Side-chain replacements in a minibinder for At1g05835

The target is the uncharacterized protein At1g05835 from Arabidopsis thaliana.

Target sequence: AICEGKSSEPAVRQTQVKWREGKKFRVEVMNKCPMCPIINLRLKCQGFPQSLVDPTFLRVLSSSAGNCVVNDGLPLSPMQTLSFNYSNTHQFALRPLSWSFQCE

Starting binder sequence: SPTEGLSAAGKRQHLRDLIAERAANPRMHRNHKRYYRRLIRQAKAEGRGGRSKVRRLKRSFRALKRNYRNSQRIFKRMIRRARAAVAAAS

Structure prediction before any mutation:
Amino acid sequence: AICEGKSSEPAVRQTQVKWREGKKFRVEVMNKCPMCPIINLRLKCQGFPQSLVDPTFLRVLSSSAGNCVVNDGLPLSPMQTLSFNYSNTHQFALRPLSWSFQCE
Amino acid sequence: SPTEGLSAAGKRQHLRDLIAERAANPRMHRNHKRYYRRLIRQAKAEGRGGRSKVRRLKRSFRALKRNYRNSQRIFKRMIRRARAAVAAAS
Repeated sequence: AICEGKSSEPAVRQTQVKWREGKKFRVEVMNKCPMCPIINLRLKCQGFPQSLVDPTFLRVLSSSAGNCVVNDGLPLSPMQTLSFNYSNTHQFALRPLSWSFQCE
Repeated sequence: SPTEGLSAAGKRQHLRDLIAERAANPRMHRNHKRYYRRLIRQAKAEGRGGRSKVRRLKRSFRALKRNYRNSQRIFKRMIRRARAAVAAAS
């Protein structure tokens, strides 16, 4: 079925941006499905505090369990990227946790 | 190469799948446009509390339309390559 393979897993990339005190990281979350919007996207976000990011980009449901909602679960279209930054002394591991594709 | 390592029958099946996906693409696009319109309408009904949601949905809706235009070109290219692979395996 459409976008059921591993190649359709959403991509999460982080790049470090130079910053005067501490470090700044740019996060890019991409829907890699060429056909269908992605919905209800969650990231594994162990230890990530809500204060570092506007909740409309990434809402921390549980920092300890590492459960965060991207874009309030609203759809991101095929090949669309959502980007945001955060500042911290360390980079947090952010990986896809769960998602669905709206192919109907 | 997307069909490297597939049998001749596997290459023909891949080509058939691409043709079917391209043929379904306009219908899926219509369905997704309807989906976004419904979500935007629902978000507008939330009043001031839904304004951020409306903005984000409209941004994604514009992205949907851009991707659709690109997808037609991409399907043509993928099908051309798949046909060549089938011909070479014959």

Every structure here is predicted, and every binding outcome is computed from those structures rather than measured.

Step 1. The replacements p.Asn25Gln in binder helix 1 and p.Phe75Trp in helix 2 leave predicted binding about where it is in the starting design, our first baseline. Both original side chains only graze target Met35, and neither larger successor holds a steady contact. Elsewhere, binder Tyr35 gains packing against target Ile39, while binder Met28 loses its contact with target Met35. Extra size alone does not draw a peripheral residue into the interface, and the baseline stays.

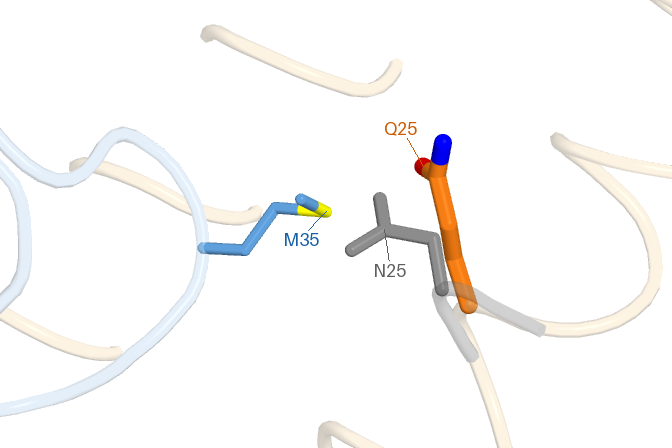
The binder's p.Asn25Gln replacement beside target Met35, with the old side chain in gray, the new one in orange and the target residue in blue. Throughout, dashed lines are the polar contacts of just the one model drawn; the text follows the consensus of the predictions, so the two can differ.

Step 2. Combining p.His32Gln in helix 1 with p.Ala63Phe in helix 2 leaves the modelled complex about as stable as before. Binder His32 rests against target Pro37 and hydrogen bonds to the backbone of target Gln102. Glutamine, which can also donate and accept hydrogen bonds, does both jobs and adds a bond to the backbone of target Met35. Binder Phe63 meets target Gln80, which alanine already reaches. Neither replacement is kept.

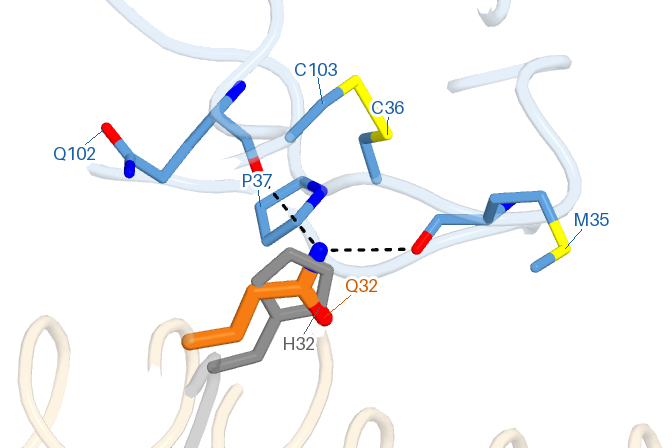
The binder's p.His32Gln replacement with target Met35, Cys36, Pro37, Gln102 and Cys103.

Step 3. Made together in helix 2, p.Ser60Glu and p.Leu64Tyr greatly weaken predicted affinity. In the baseline, binder Ser60 hydrogen bonds with the target's Pro75 backbone, Ser77 and Gln80, and binder Leu64 lies against target Ser77 one helical turn away. The variant cannot be placed reliably on the target, so its contacts cannot be read. A longer, charged side chain and a bulky ring may crowd this close approach, but their effects cannot be separated. The starting design remains the baseline.

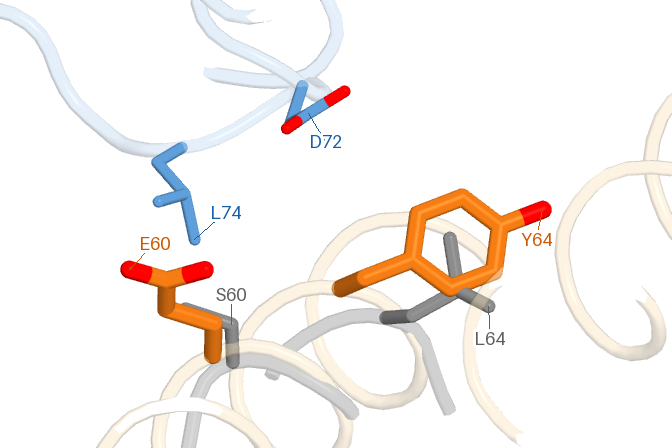
The p.Ser60Glu and p.Leu64Tyr replacements, with the old binder superimposed on the new pose and target Asp72 and Leu74 drawn.

Step 4. The effect of p.Glu21Asp in helix 1 with p.Arg59Lys in helix 2 is favorable for predicted binding. Binder Glu21 has no consistent partner, whereas the shorter Asp21 settles against target Ile2 and Met35. Binder Arg59 only brushes target Gln80, and Lys59 makes no lasting contact. Binder His32 also gains a hydrogen bond to the backbone of target Met35, and binder Leu64 now touches target Pro78. Both replacements preserve charge, so a better fit is the likely explanation, although neither is tested alone. Both enter the baseline.

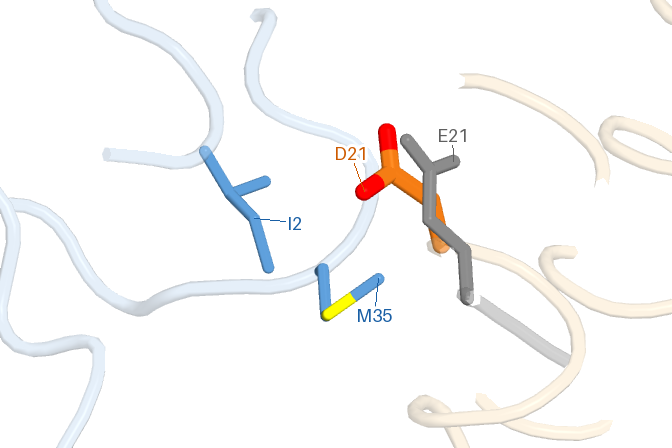
The binder's p.Glu21Asp replacement with target Ile2 and Met35.

Step 5. The variant carrying p.Met28Leu in helix 1 and p.Ser60Asn in helix 2 roughly keeps its predicted affinity. In this baseline, binder Met28 lies against target Met35 and Cys103, which the branched leucine only skims. Binder Asn60 reproduces serine's hydrogen bonds with target Pro75, Ser77 and Gln80, and adds packing against the last. Position 60 thus appears to accept another compact, neutral side chain that preserves this network. The baseline is unchanged.

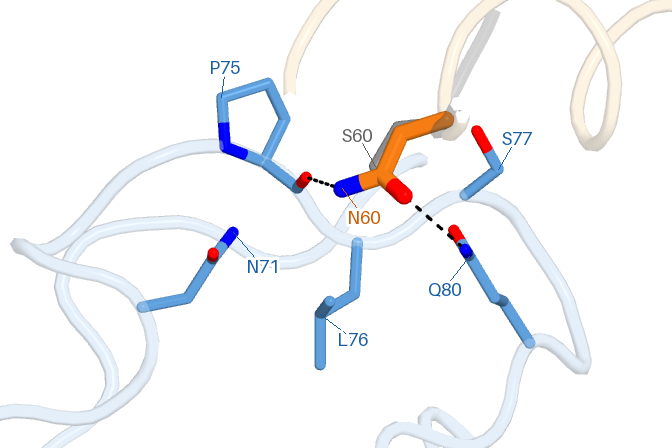
The binder's p.Ser60Asn replacement with target Asn71, Pro75, Leu76, Ser77 and Gln80.

Step 6. The bottom line on p.Asn25Trp in helix 1 with p.Leu64Met, p.Ser71Trp and p.Met78Phe in helix 2 is poorer predicted binding. Binder Leu64 packs against target Ser77 and Pro78 and makes a backbone hydrogen bond to that serine, but Met64 retains only glancing contact. The new rings offer little in return. Binder Trp25 meets target Met35 as asparagine does, Trp71 hardly reaches target Pro34, and Phe78 loses methionine's faint contact with that proline. Looser packing at position 64 is a plausible cause, though the other replacements may contribute. All are set aside.

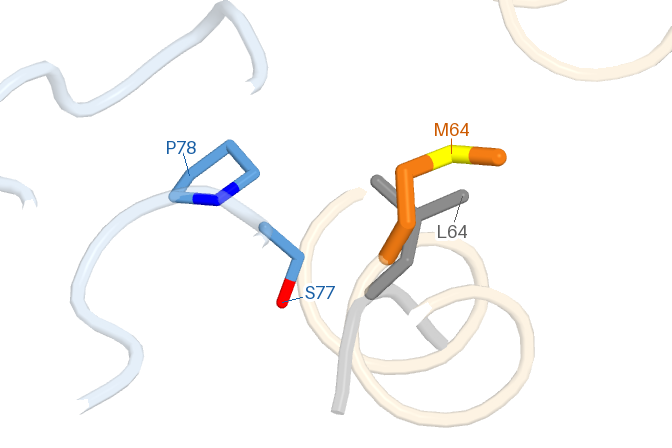
The binder's p.Leu64Met replacement with target Ser77 and Pro78.

Step 7. Pairing p.His32Lys with p.Leu64Val is predicted to destabilize the complex severely. Binder His32 normally fits against target Cys36 and Pro37 while bonding to the backbones of target Met35 and Gln102, and binder Leu64 covers target Ser77 and Pro78. No trustworthy bound arrangement emerges for the variant. A flexible, charged lysine may fail to reproduce histidine's bonding geometry, while valine is shorter than leucine and less suited to a helix. Either could be responsible, although this is again a loss in which Leu64 is replaced. The step 4 design remains the baseline.

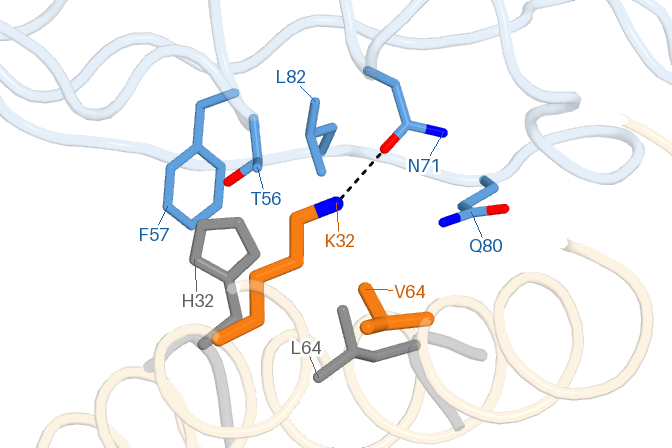
The p.His32Lys and p.Leu64Val replacements, with the old binder superimposed on the new pose and target Thr56, Phe57, Asn71, Gln80 and Leu82 drawn.

Step 8. Together, p.Asn25Phe in helix 1 and p.Arg56Gln in helix 2 improve predicted affinity. Binder Phe25 keeps the contact with target Met35, now offering an aromatic face that suits methionine's nonpolar side chain. Binder Gln56 retains arginine's packing against target Thr56 and Leu74 and its bond to that threonine's backbone. It trades the salt bridge with target Asp72 for hydrogen bonds to target Asn71 and Asp72. Farther along helix 2, binder Ser71 and Ile74 engage target Pro34, although binder Asp21 loses its contact with target Met35. The gain belongs to the pair, and both are carried forward.

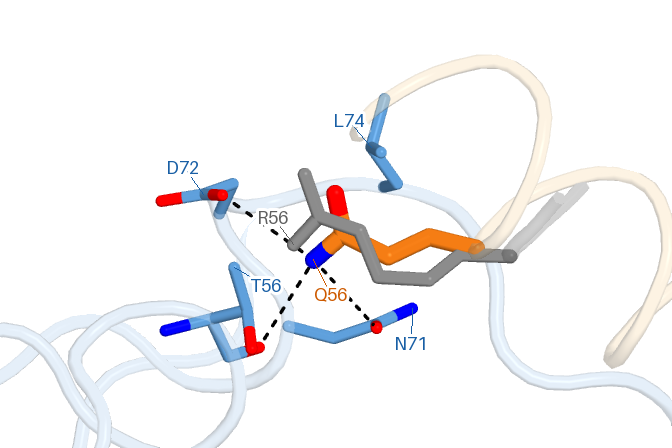
The binder's p.Arg56Gln replacement with target Thr56, Asn71, Asp72 and Leu74.

Step 9. The combined effect of p.Met28Val and p.Tyr36Phe in helix 1 and p.Asn70Leu and p.Phe75Ile in helix 2 is slightly favorable for predicted binding. Binder Val28 keeps target Met35 but gives up target Cys103 and Glu104. Binder Phe36 stays against target Pro75 and, lacking a hydroxyl, loses the hydrogen bond to target Ser77. In exchange, binder Leu70 packs against target Met79, which asparagine scarcely reaches, and binder Ile75 contacts target Ile2 and Pro34 where phenylalanine contacts Ile2 and Met35. Target Ile2 also gains packing from binder Leu18 and a hydrogen bond between its backbone and binder Asp21. The new contacts may narrowly outweigh those lost, and all four replacements join the baseline.

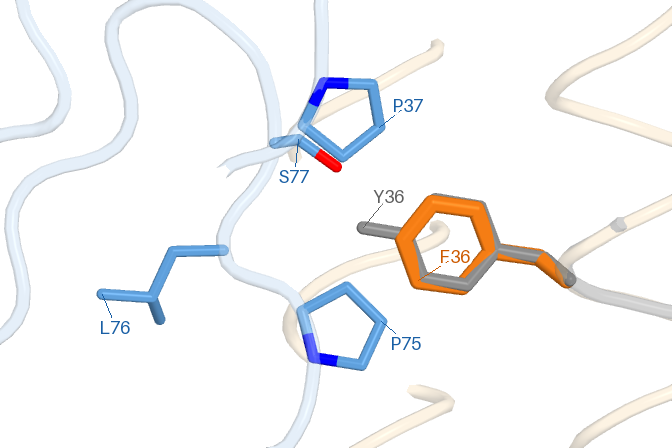
The binder's p.Tyr36Phe replacement with target Pro37, Pro75, Leu76 and Ser77.

Step 10. The helix 2 variant with p.Asn67Gln and p.Ile75Val holds about the same predicted affinity. Lengthening the amide at binder position 67 moves its hydrogen bond from the backbone of target Pro78 to that of Met79. Binder Val75, though smaller than isoleucine, still reaches target Ile2 and Pro34. Binder Arg27 and Asn31 gain a salt bridge and a hydrogen bond, respectively, with target Glu104, without evident net benefit. The baseline stays.

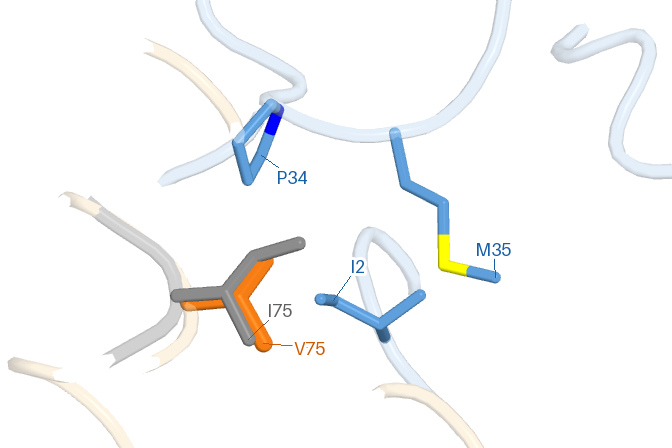
The binder's p.Ile75Val replacement with target Ile2, Pro34 and Met35.

Step 11. With p.Asp21Met, p.His32Asn and p.Phe36Tyr in helix 1 and p.Lys53Phe in helix 2, predicted binding is essentially unaffected. Binder Met21 keeps target Met35 but loses aspartate's packing and hydrogen bond with target Ile2. Binder Asn32 stays against target Pro37 and bonds to the target backbone at Met35 instead of Gln102. Binder Tyr36 restores the bond to target Ser77, and binder Phe53 touches target Asp72 as well as Leu74. Gains along this loop may offset losses near the target's amino terminus. None of the replacements is retained.

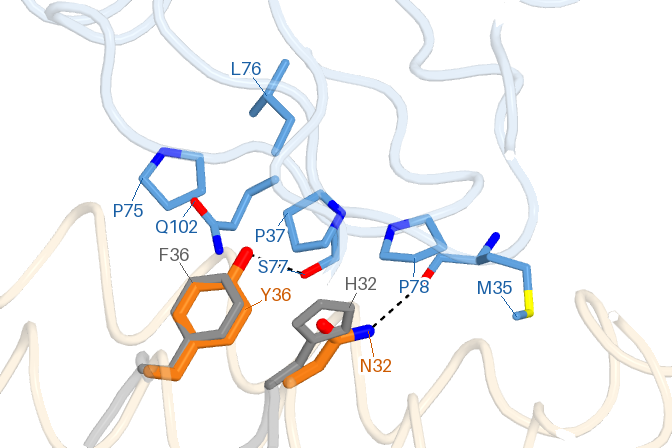
The binder's p.His32Asn and p.Phe36Tyr replacements with target Met35, Pro37, Pro75 through Pro78, and Gln102.

Step 12. Introducing p.His32Gln and p.Tyr35Phe in helix 1 leaves the computed stability of the complex about the same. As in step 2, binder Gln32 rests on target Pro37 and bonds to the backbones of target Met35 and Gln102. Binder Phe35 keeps tyrosine's packing against target Pro75 and Gln102, which suggests that the ring matters more than the hydroxyl. The step 9 design continues as the baseline.

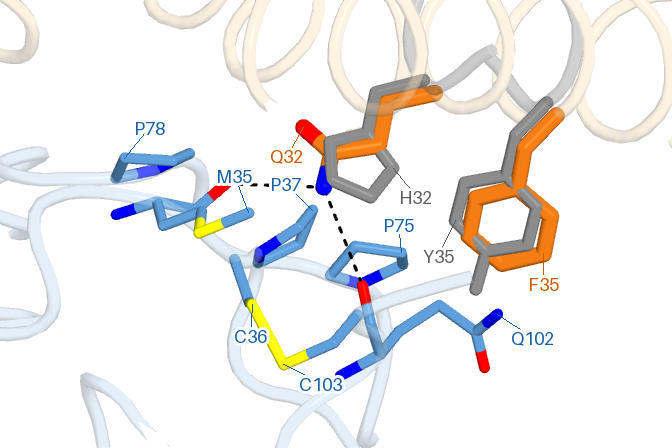
The binder's p.His32Gln and p.Tyr35Phe replacements with target residues including Met35, Pro37, Pro75 and Gln102.

Step 13. Restoring two starting residues through p.Asp21Glu and p.Gln56Arg leaves predicted affinity much as it is. Binder Glu21 now touches target Ala1 and Ile2 and preserves the bond to the latter's backbone, while binder Arg56 recovers its salt bridge with target Asp72. These reversals undo parts of steps 4 and 8 at no clear cost. The worth of a residue may therefore depend on its neighbors, or the earlier gains may owe more to the accompanying replacements. The baseline keeps Asp21 and Gln56.

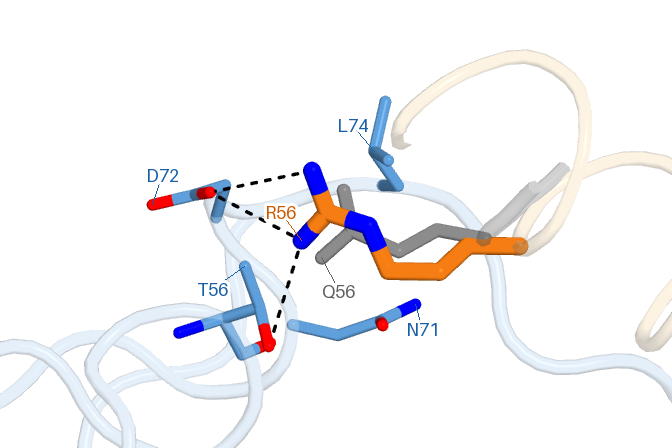
The binder's p.Gln56Arg replacement with target Thr56, Asn71, Asp72 and Leu74.

Step 14. The effect of p.Asp17Lys and p.Asp21Arg, both in helix 1, is unfavorable for predicted binding. Binder Lys17 still touches target Ala1, and binder Arg21 still meets target Ile2 and Met35, but the hydrogen bond to the Ile2 backbone disappears. Binder Leu18 also loses target Ile2, and binder Gln56 loses target Thr56. Unlike a carboxylate, arginine's side chain cannot accept a hydrogen bond, yet step 11 loses the same bond without a net penalty. Reversing both charges near the target's amino terminus may therefore be the greater problem. Neither replacement is kept.

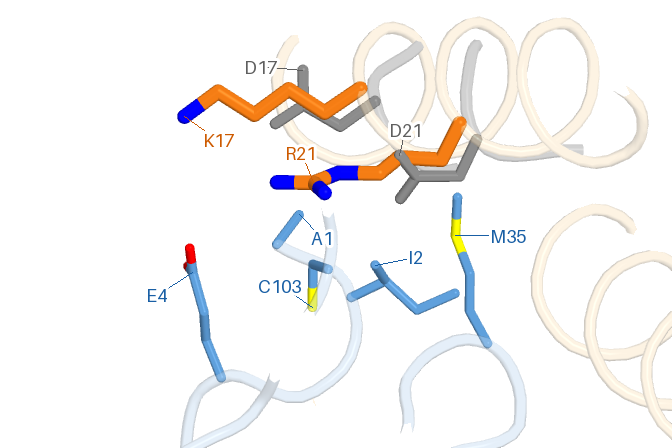
The binder's p.Asp21Arg and p.Asp17Lys replacements with target Ala1, Ile2, Glu4, Met35 and Cys103.

Step 15. The variant with p.Tyr35Phe in helix 1 and p.Ala63Gln in helix 2 roughly keeps its predicted affinity. Binder Phe35 again preserves the packing against target Pro75 and Gln102. Binder Gln63 lies against target Gln80 as alanine does, and its amide adds no hydrogen bond to the target. Position 63 seems tolerant of both size and polarity, and the baseline stands.

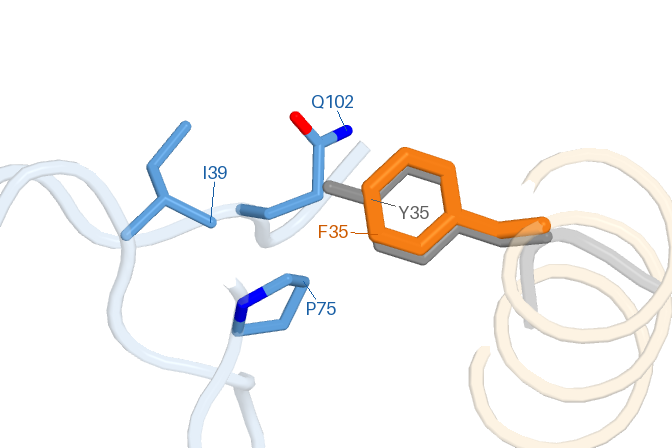
The binder's p.Tyr35Phe replacement with target Ile39, Pro75 and Gln102.

The best design overall is that of step 9, which has a confidently modelled interface and ranks far above the start in predicted binding. It carries p.Glu21Asp, p.Asn25Phe, p.Met28Val, p.Tyr36Phe, p.Arg56Gln, p.Arg59Lys, p.Asn70Leu and p.Phe75Ile.

Final binder sequence: SPTEGLSAAGKRQHLRDLIADRAAFPRVHRNHKRYFRRLIRQAKAEGRGGRSKVRQLKKSFRALKRNYRLSQRIIKRMIRRARAAVAAAS

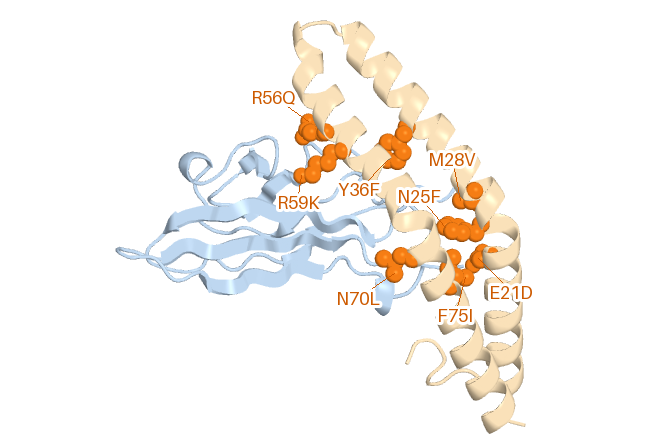
The whole final complex, with the target in pale blue, the binder in pale orange and the side chains that differ from the start as orange spheres.

For this target, the predictions favor two helices that cover nonpolar loop residues and hydrogen bond to the nearby backbone. At the center, binder positions 35, 36, 39 and 57 surround target Pro75, with tyrosine or phenylalanine at the first two and leucine, never varied, at the others. Beside them, the models favor serine or asparagine at binder position 60 and leucine at 64, facing the target's Ser77 region. Binder position 32 accepts histidine, glutamine or asparagine, each bonding to the target backbone, and position 56 accepts glutamine or arginine opposite target Asp72.

Around the target's Ile2, Pro34, Met35 and Met79, the predictions favor a broad nonpolar surface, supplied jointly by binder Leu18, Phe25, Val28, Leu70, Ile74 and isoleucine or valine at 75. An acidic residue at binder position 21 suits the backbone of target Ile2. The changes to avoid in the binder are paired positive charges at 17 and 21, glutamate at 60, lysine at 32 and replacement of Leu64, with the caution that each was seen only in combination. Every variant lacking Leu64 is predicted to bind more weakly, which makes it the first residue to preserve.